Client: The target is a bacterial GIY-YIG nuclease family protein: MDSARKKELKNAYKSKPVTGGICCIRCSGNQRLLIKATEDIESLRNRFNFAMVTKTCPDPSMRDEWAKYGGESFSFEVLEEIRKGEDQTEKEFSDDINDLYTMWLEKCQQCDLR

The starting design is an 80-residue minibinder: NEAYYGYVYEEEQIGNYKYYYSYEAENNKAEIALAVFDLETEKWYPSRVYFDAESLEEVKELIEEKVEALVEEVIAKIEQ

The two are predicted to dock like this:
Amino acid sequence: MDSARKKELKNAYKSKPVTGGICCIRCSGNQRLLIKATEDIESLRNRFNFAMVTKTCPDPSMRDEWAKYGGESFSFEVLEEIRKGEDQTEKEFSDDINDLYTMWLEKCQQCDLR
Amino acid sequence: NEAYYGYVYEEEQIGNYKYYYSYEAENNKAEIALAVFDLETEKWYPSRVYFDAESLEEVKELIEEKVEALVEEVIAKIEQ
């Protein structure tokens, strides 16, 4: 294996930075927000993009909205990012994301109560 | 008579491509929605197949075969 090939393979596996956070899927038809926590925002975004290009409902909990309003009514938004720290354990990272998720759920509920 | 299932999503990588698929079955009908994402060009290539199934277990048995066929077909089309 030559040096260029070895470097290419190393780069492909070397850096897998983890940017997690809080996202949402919005249906503009009834203004429903589905708040989602993830340890990997890009993976979740790709799942949404997959749903859009295949014309598949992006989340099972939104099947009624999908049937009623159609795919063009759906959008994906990143609400807040959190990067895993160098010395942070996977559990500590997951706990931080869960705390952030809880705060976003409360925030959105307060807005709805208005 | 248990021919139903929920939404299932999977993500895999092969070479410079990622592929994604979901499947569901209801009332003896099954569907696979699949898309290939080209990591180099950032383009999406969707594909879909329908087939008859009698149970969730039968869907699972056929899913792997049909996904492999769809992925190969889509990648071949991208590279031609």

Where do they meet?

Consultant: The binder's sheet lies against a target helix. Binder Tyr9, Tyr20, Ser22, Ala35 and Trp44 surround target Phe50, while binder Ala33 and Pro46 rest against target Thr54. Binder Glu11, Tyr20 and Arg48 hydrogen-bond to target Ser43, Asn46 and the Thr54 backbone, respectively, and binder Glu24 forms a salt bridge with target Arg63. All structures and outcomes here are predictions, untested by experiment.

Client: With the starting design as the reference, would S22Q and L34F disrupt binding?

Consultant: Yes, binding is predicted to weaken. On the binder's second strand, Gln22 lies against target Phe50 as serine does. On the third, Phe34 only grazes target Phe50 and Thr54, like leucine. The pose shifts, bringing binder Gln13 against target Tyr13. The longer glutamine may fit less easily beside Phe50, but the edits aren't separated.

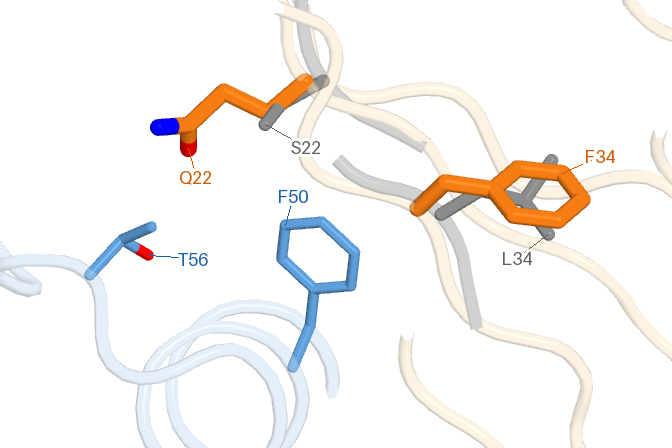
S22Q and L34F near target Phe50 and Thr56, with old side chains gray, new ones orange and target residues blue. Dashes in these pictures mark polar contacts in a single prediction; the text goes by what most predictions agree on, which may be fewer bonds.

Client: Briefly: Y9L with L34N, and binding?

Consultant: Predicted to be severely impaired, with no reliable pose. In the reference, the binder's loop residue Tyr9 leans on target Arg47 and Phe50, while binder Leu34 hardly reaches the target. Polar asparagine might unsettle the third strand, though either edit could be responsible.

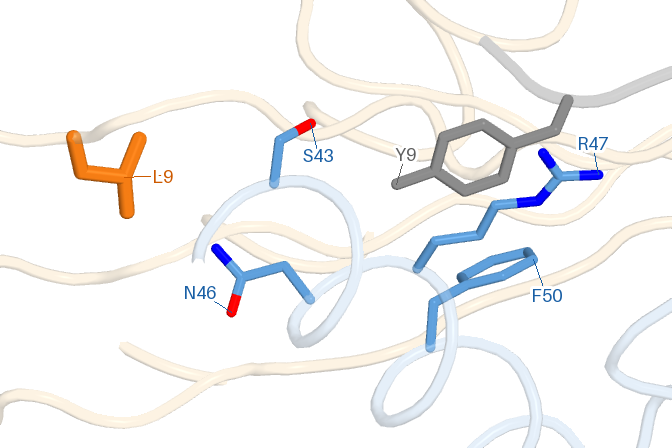
Y9L laid onto the reference pose, near target Ser43, Asn46, Arg47 and Phe50.

Client: Should I expect Y9V with E54A to boost binding?

Consultant: Yes, a boost is predicted, and both edits enter the reference. Binder Val9 trades the tyrosine's packing for a backbone hydrogen bond to target Arg47, and binder Tyr20 now reaches that arginine too. A compact side chain may let the loop settle closer. Binder position 54, in another loop, has no lasting target contact either way, but could contribute indirectly.

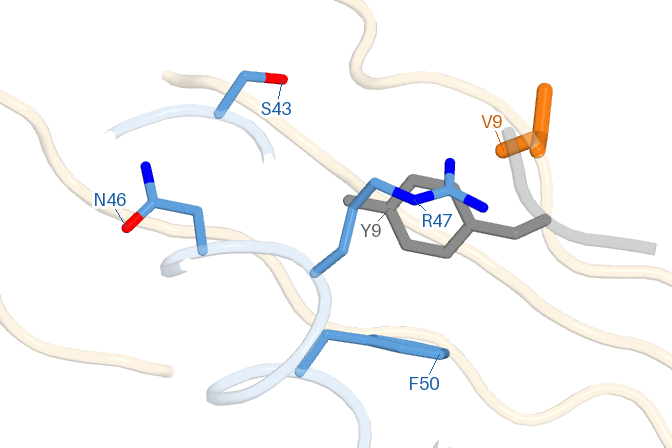
Y9V beside target Ser43, Asn46, Arg47 and Phe50.

Client: Is the variant with Y7D, N16G and L34F predicted to be the better binder?

Consultant: No, predicted comparable, so the reference stays. Two previously unengaged binder loop positions approach the target: Asp7 meets its Pro60, and Gly16 brushes its Lys6. Binder Phe34 remains marginal, and binder Tyr5 gains contact with target Arg63. These peripheral additions bring no evident net benefit.

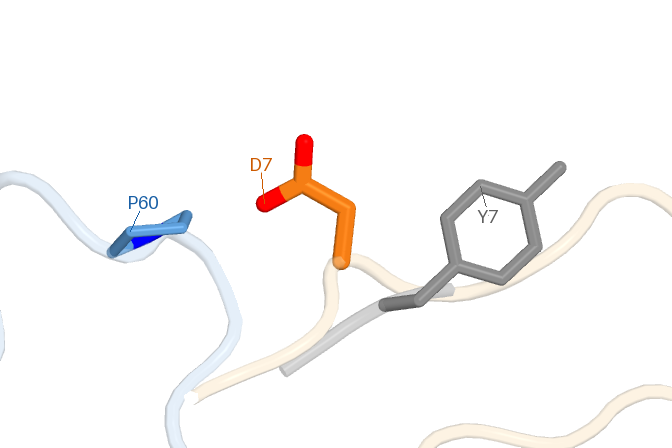
Y7D beside target Pro60.

Client: I'm thinking about S22L with W44Y. Worth it?

Consultant: Probably not; predicted binding falls sharply, and no convincing pose emerges. Trp44, on the binder's fourth strand, spans target Asn46, Asn49, Phe50 and Val53. Tyrosine's smaller ring may not cover that stretch, and leucine at binder position 22 may crowd target Phe50.

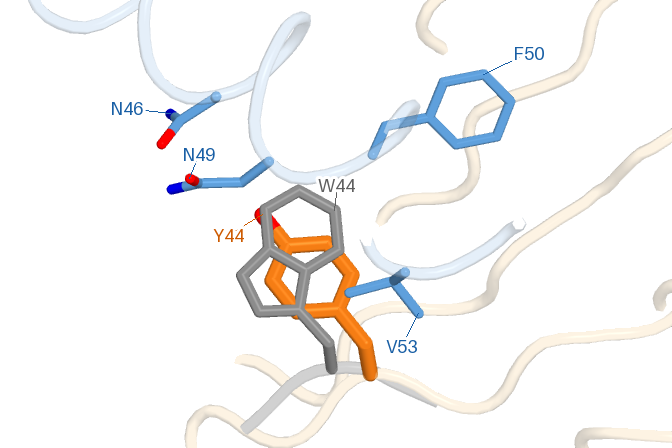
W44Y with target Asn46, Asn49, Phe50 and Val53.

Client: Where does the variant with E10P, Y21E and S22E stand relative to the reference?

Consultant: Far behind in predicted binding, without a dependable pose. In the reference, binder Glu10 and Tyr21 only skim target Arg47 and Phe50, respectively, but binder Ser22 sits against the Phe50 ring. Burying a carboxylate there would plausibly be costly, and losing Tyr21 might weaken the sheet.

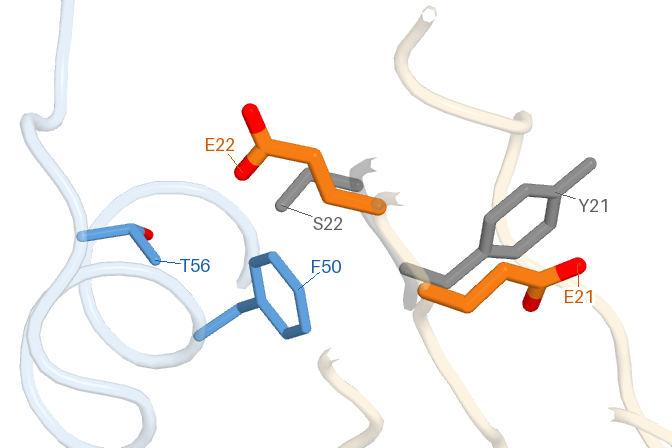
S22E and Y21E near target Phe50 and Thr56.

Client: Would L34F with A35E disrupt binding?

Consultant: Yes, severe disruption is predicted, and the binder can't be placed with confidence. Ala35, on its third strand, puts a methyl group against target Phe50. Since L34F appears in earlier variants that keep a pose, the likelier cause is glutamate's bulk and charge beside that ring.

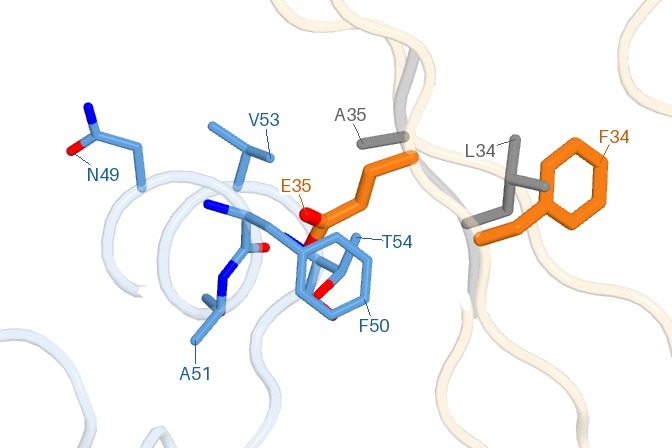
A35E and L34F laid onto the reference pose, near target Asn49, Phe50, Val53 and Thr54.

Client: Briefly: Y5E, L34F and K43E, and binding?

Consultant: Predicted to improve, so all three join the reference. The contacts don't explain it. Binder positions 5, in a loop, and 43, on the fourth strand, have no steady target partner before or after, and position 34 still just grazes target Phe50 and Thr54. Added negative charge might suit the site's arginines, but that is conjecture.

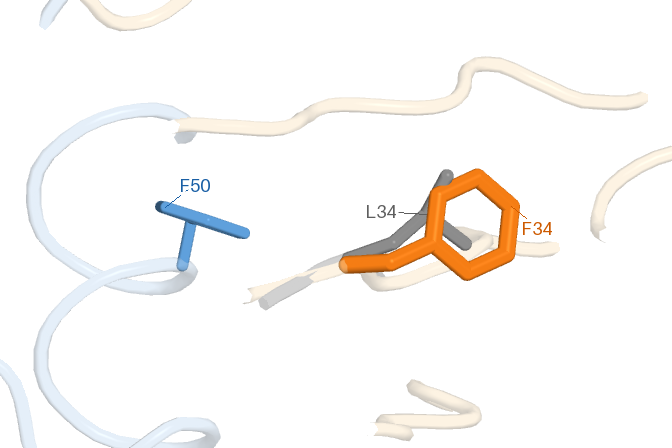
L34F near target Phe50.

Client: Should I expect Y7D with V59A to boost binding?

Consultant: No, expect a decline. In this reference, binder Tyr7 rests on target Asp59 and Pro60, whereas aspartate scarcely reaches Pro60. Binder Tyr20 also loses target Arg47. Position 59, in the binder's helix, has no steady target contact either way, but alanine could loosen internal packing. Neither edit can be singled out.

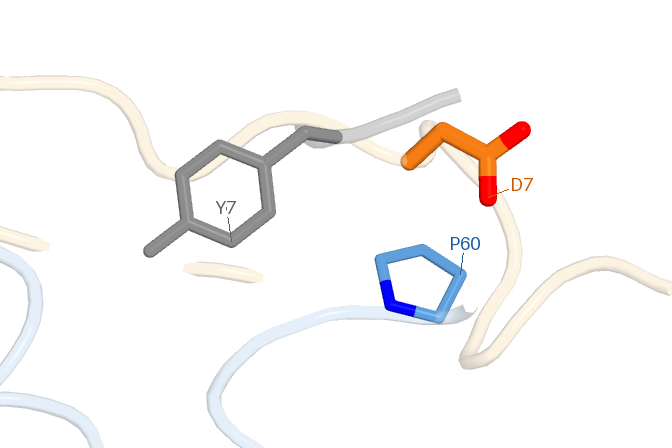
Y7D near target Pro60.

Client: Is the variant with E11L and P46S predicted to be the better binder?

Consultant: No, predicted far worse, with no trustworthy pose. Glu11, on the binder's first strand, hydrogen-bonds to target Ser43, which leucine's side chain cannot do. Binder Pro46, on the fourth strand, offers target Val53 a nonpolar surface that serine would reduce. Either loss could matter.

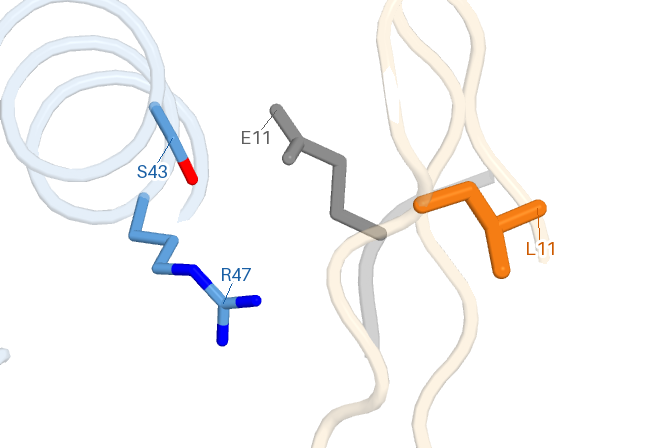
E11L laid onto the reference pose, near target Ser43 and Arg47.

Client: I'm thinking about Y7F with A35S. Worth it?

Consultant: Not for binding; little change is expected, and the reference stays. Binder Phe7 keeps the contact with target Pro60 and exchanges target Asp59 for Pro58. Binder Ser35 meets target Phe50 as alanine does, suggesting that a small, neutral polar group fits where glutamate apparently doesn't.

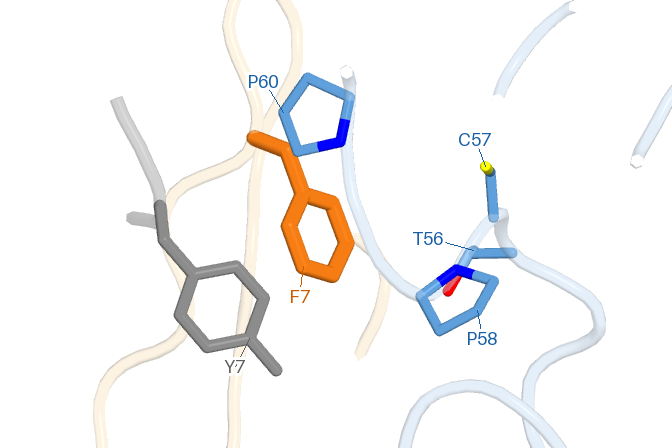
Y7F near target Thr56, Cys57, Pro58 and Pro60.

Client: Where does E11D with Y21F stand on binding?

Consultant: Behind the reference, by prediction. Binder Asp11 keeps the charge but is one carbon shorter, and loses target Ser43. Binder Val9 and Tyr20 both lose their links to target Arg47. Binder position 21 only skims target Phe50 with either ring, so the shortened reach at 11 seems the likelier cause.

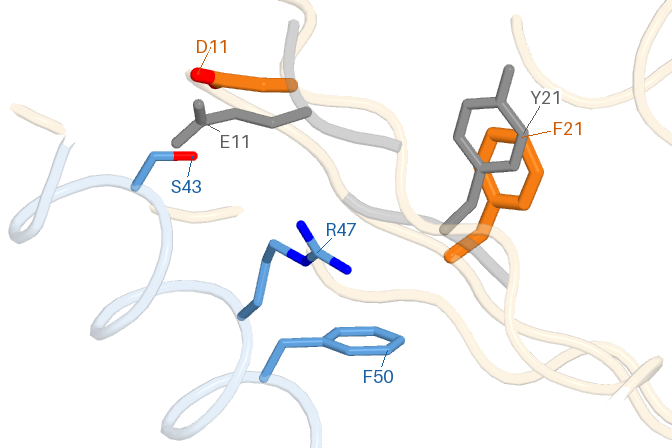
E11D and Y21F with target Ser43, Arg47 and Phe50.

Client: Would E10K, Q13A and E72L disrupt binding?

Consultant: No, predicted binding looks undisturbed, and the reference stays. Binder position 10 still only brushes target Arg47, while Ala13 gives up the contact with target Tyr13. In the binder's helix, Leu72 replaces a salt bridge to target Lys6 with packing against target Met1 and Lys6. Binder Ile14 and Glu68 engage target Lys10, and binder Gly15 forms a backbone hydrogen bond with target Leu9. The gains and losses may cancel, or this region may contribute little.

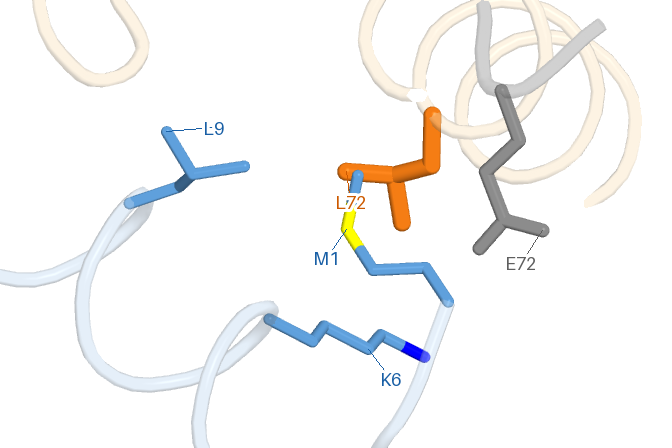
E72L near target Met1, Lys6 and Leu9.

Client: Briefly: E11Q with R48L, and binding?

Consultant: A large loss is predicted. Binder Gln11 no longer holds target Ser43, and Leu48, on the binder's fourth strand, loses arginine's hydrogen bond to the target Thr54 backbone. Binder Val9's bond to target Arg47 goes too. Releasing polar contacts at both ends of the helix may explain the size of the drop.

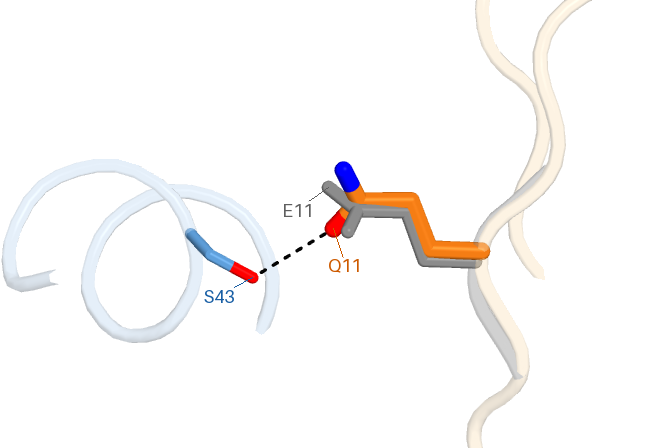
E11Q near target Ser43.

Client: Should I expect Y20E with F34H to boost binding?

Consultant: No, expect a steep decline, with no reliable pose. Tyr20, on the binder's second strand, hydrogen-bonds to target Asn46 and lies across Asn46, Arg47 and Phe50. Glutamate probably cannot replace that broad aromatic surface. Binder Phe34 has little target contact to lose, though histidine might affect the fold.

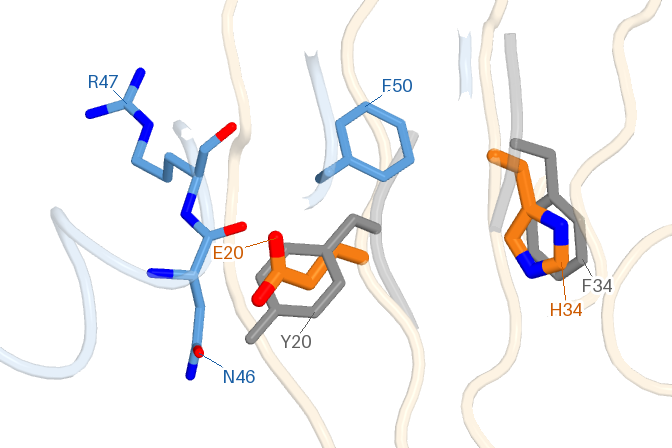
Y20E and F34H with target Asn46, Arg47 and Phe50.

Client: Is the variant with E11D and E72M predicted to be the better binder?

Consultant: No, predicted worse. Binder Asp11 again loses target Ser43, and the same links from binder Val9 and Tyr20 to target Arg47 disappear. Binder Met72 also drops the salt bridge to target Lys6. The repeated pattern strengthens the inference that position 11 needs glutamate's length.

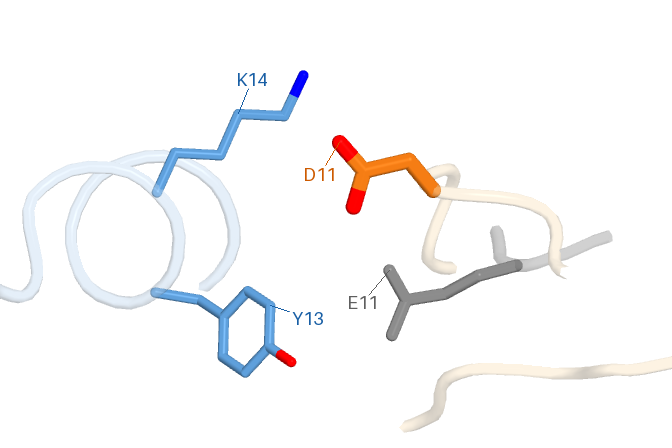
E11D with target Tyr13 and Lys14.

Client: I'm thinking about Y7D with E10P. Worth it?

Consultant: Probably, yes. A gain in binding is predicted, and this becomes the reference. Contacts alone don't account for it: binder Asp7 gives up tyrosine's packing on target Asp59 and Pro60, and binder Pro10 merely grazes target Arg47, as glutamate does. The pose shifts, and proline may stiffen the loop favorably, though no variant isolates it. This also suggests that the earlier loss with E10P owes more to Y21E or S22E.

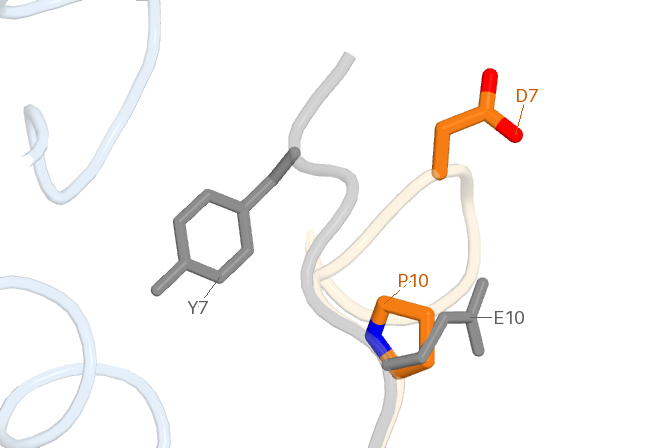
Y7D and E10P, with no target residue close enough to be drawn.

Client: Where does V9Y with F34L stand against that reference?

Consultant: Far behind in predicted binding. Both edits restore starting residues. Binder Tyr9 keeps valine's backbone bond to target Arg47 and its contact with Phe50, but no longer packs against the arginine. It instead reaches target Pro58 and hydrogen-bonds to the target Cys57 backbone. Binder Leu34 stays marginal, and binder Glu5 comes near the like-charged target Asp59. Repulsion or a poorer loop fit may outweigh the new contacts.

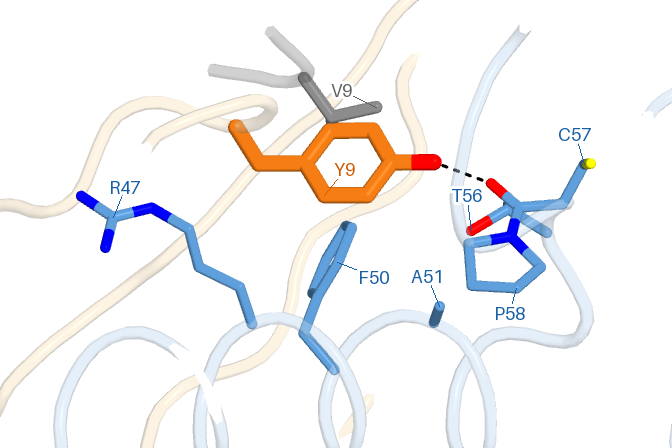
V9Y near target Arg47, Phe50, Cys57 and Pro58.

Client: Would Y20H with A33S disrupt binding?

Consultant: Yes, predicted binding drops heavily, leaving no credible pose. Histidine is smaller than binder Tyr20 and may be unable to both bond to target Asn46 and cover Arg47 and Phe50. On the third strand, serine adds polarity where binder Ala33 rests on target Thr54. Their separate effects are unknown.

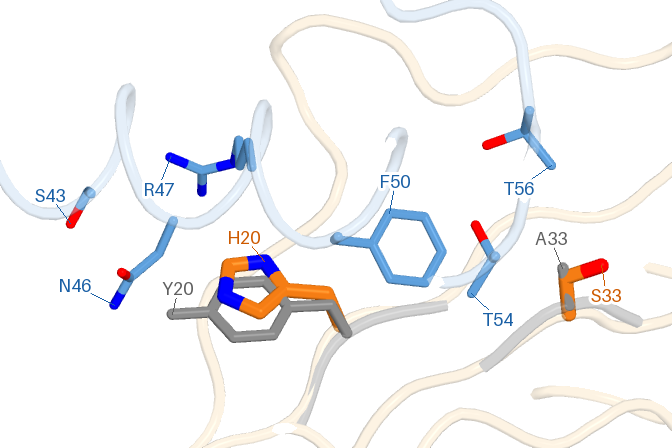
Y20H and A33S laid onto the reference pose, near target Asn46, Arg47, Phe50 and Thr54.

Client: Which design is best overall?

Consultant: The one carrying Y5E, Y7D, Y9V, E10P, L34F, K43E and E54A. It is predicted to bind far better than the start, with a confidently modelled interface.

Its sequence is: NEAYEGDVVPEEQIGNYKYYYSYEAENNKAEIAFAVFDLETEEWYPSRVYFDAASLEEVKELIEEKVEALVEEVIAKIEQ

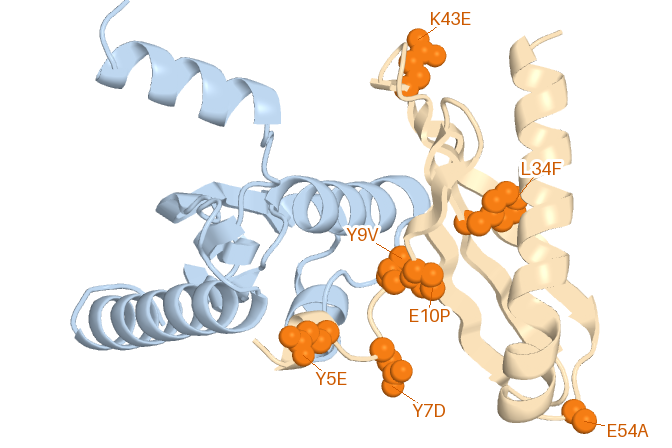
The final complex, with the target pale blue, the binder pale orange and side chains that differ from the start as orange spheres.

Client: So what does this target want from a binder?

Consultant: The predictions favor a sheet that cradles target Phe50 with large aromatics, binder Tyr20 and Trp44, and small neutral residues: serine at 22 and alanine or serine at 35. Binder Ala33 and Pro46 supply compact nonpolar contacts. Around these, keep binder Glu11 for target Ser43, Arg48 for the target Thr54 backbone, and Glu24, never varied here, for target Arg63.

The predicted gains leave those residues intact and come with changes around them, including binder Val9, Pro10 and Phe34. Because edits come in groups, individual preferences remain inferences. The predictions argue against bulk or charge at binder positions 22 and 35, smaller side chains at 20 and 44, and shortening or neutralizing Glu11. Extra peripheral contacts alone are no reason to expect tighter binding.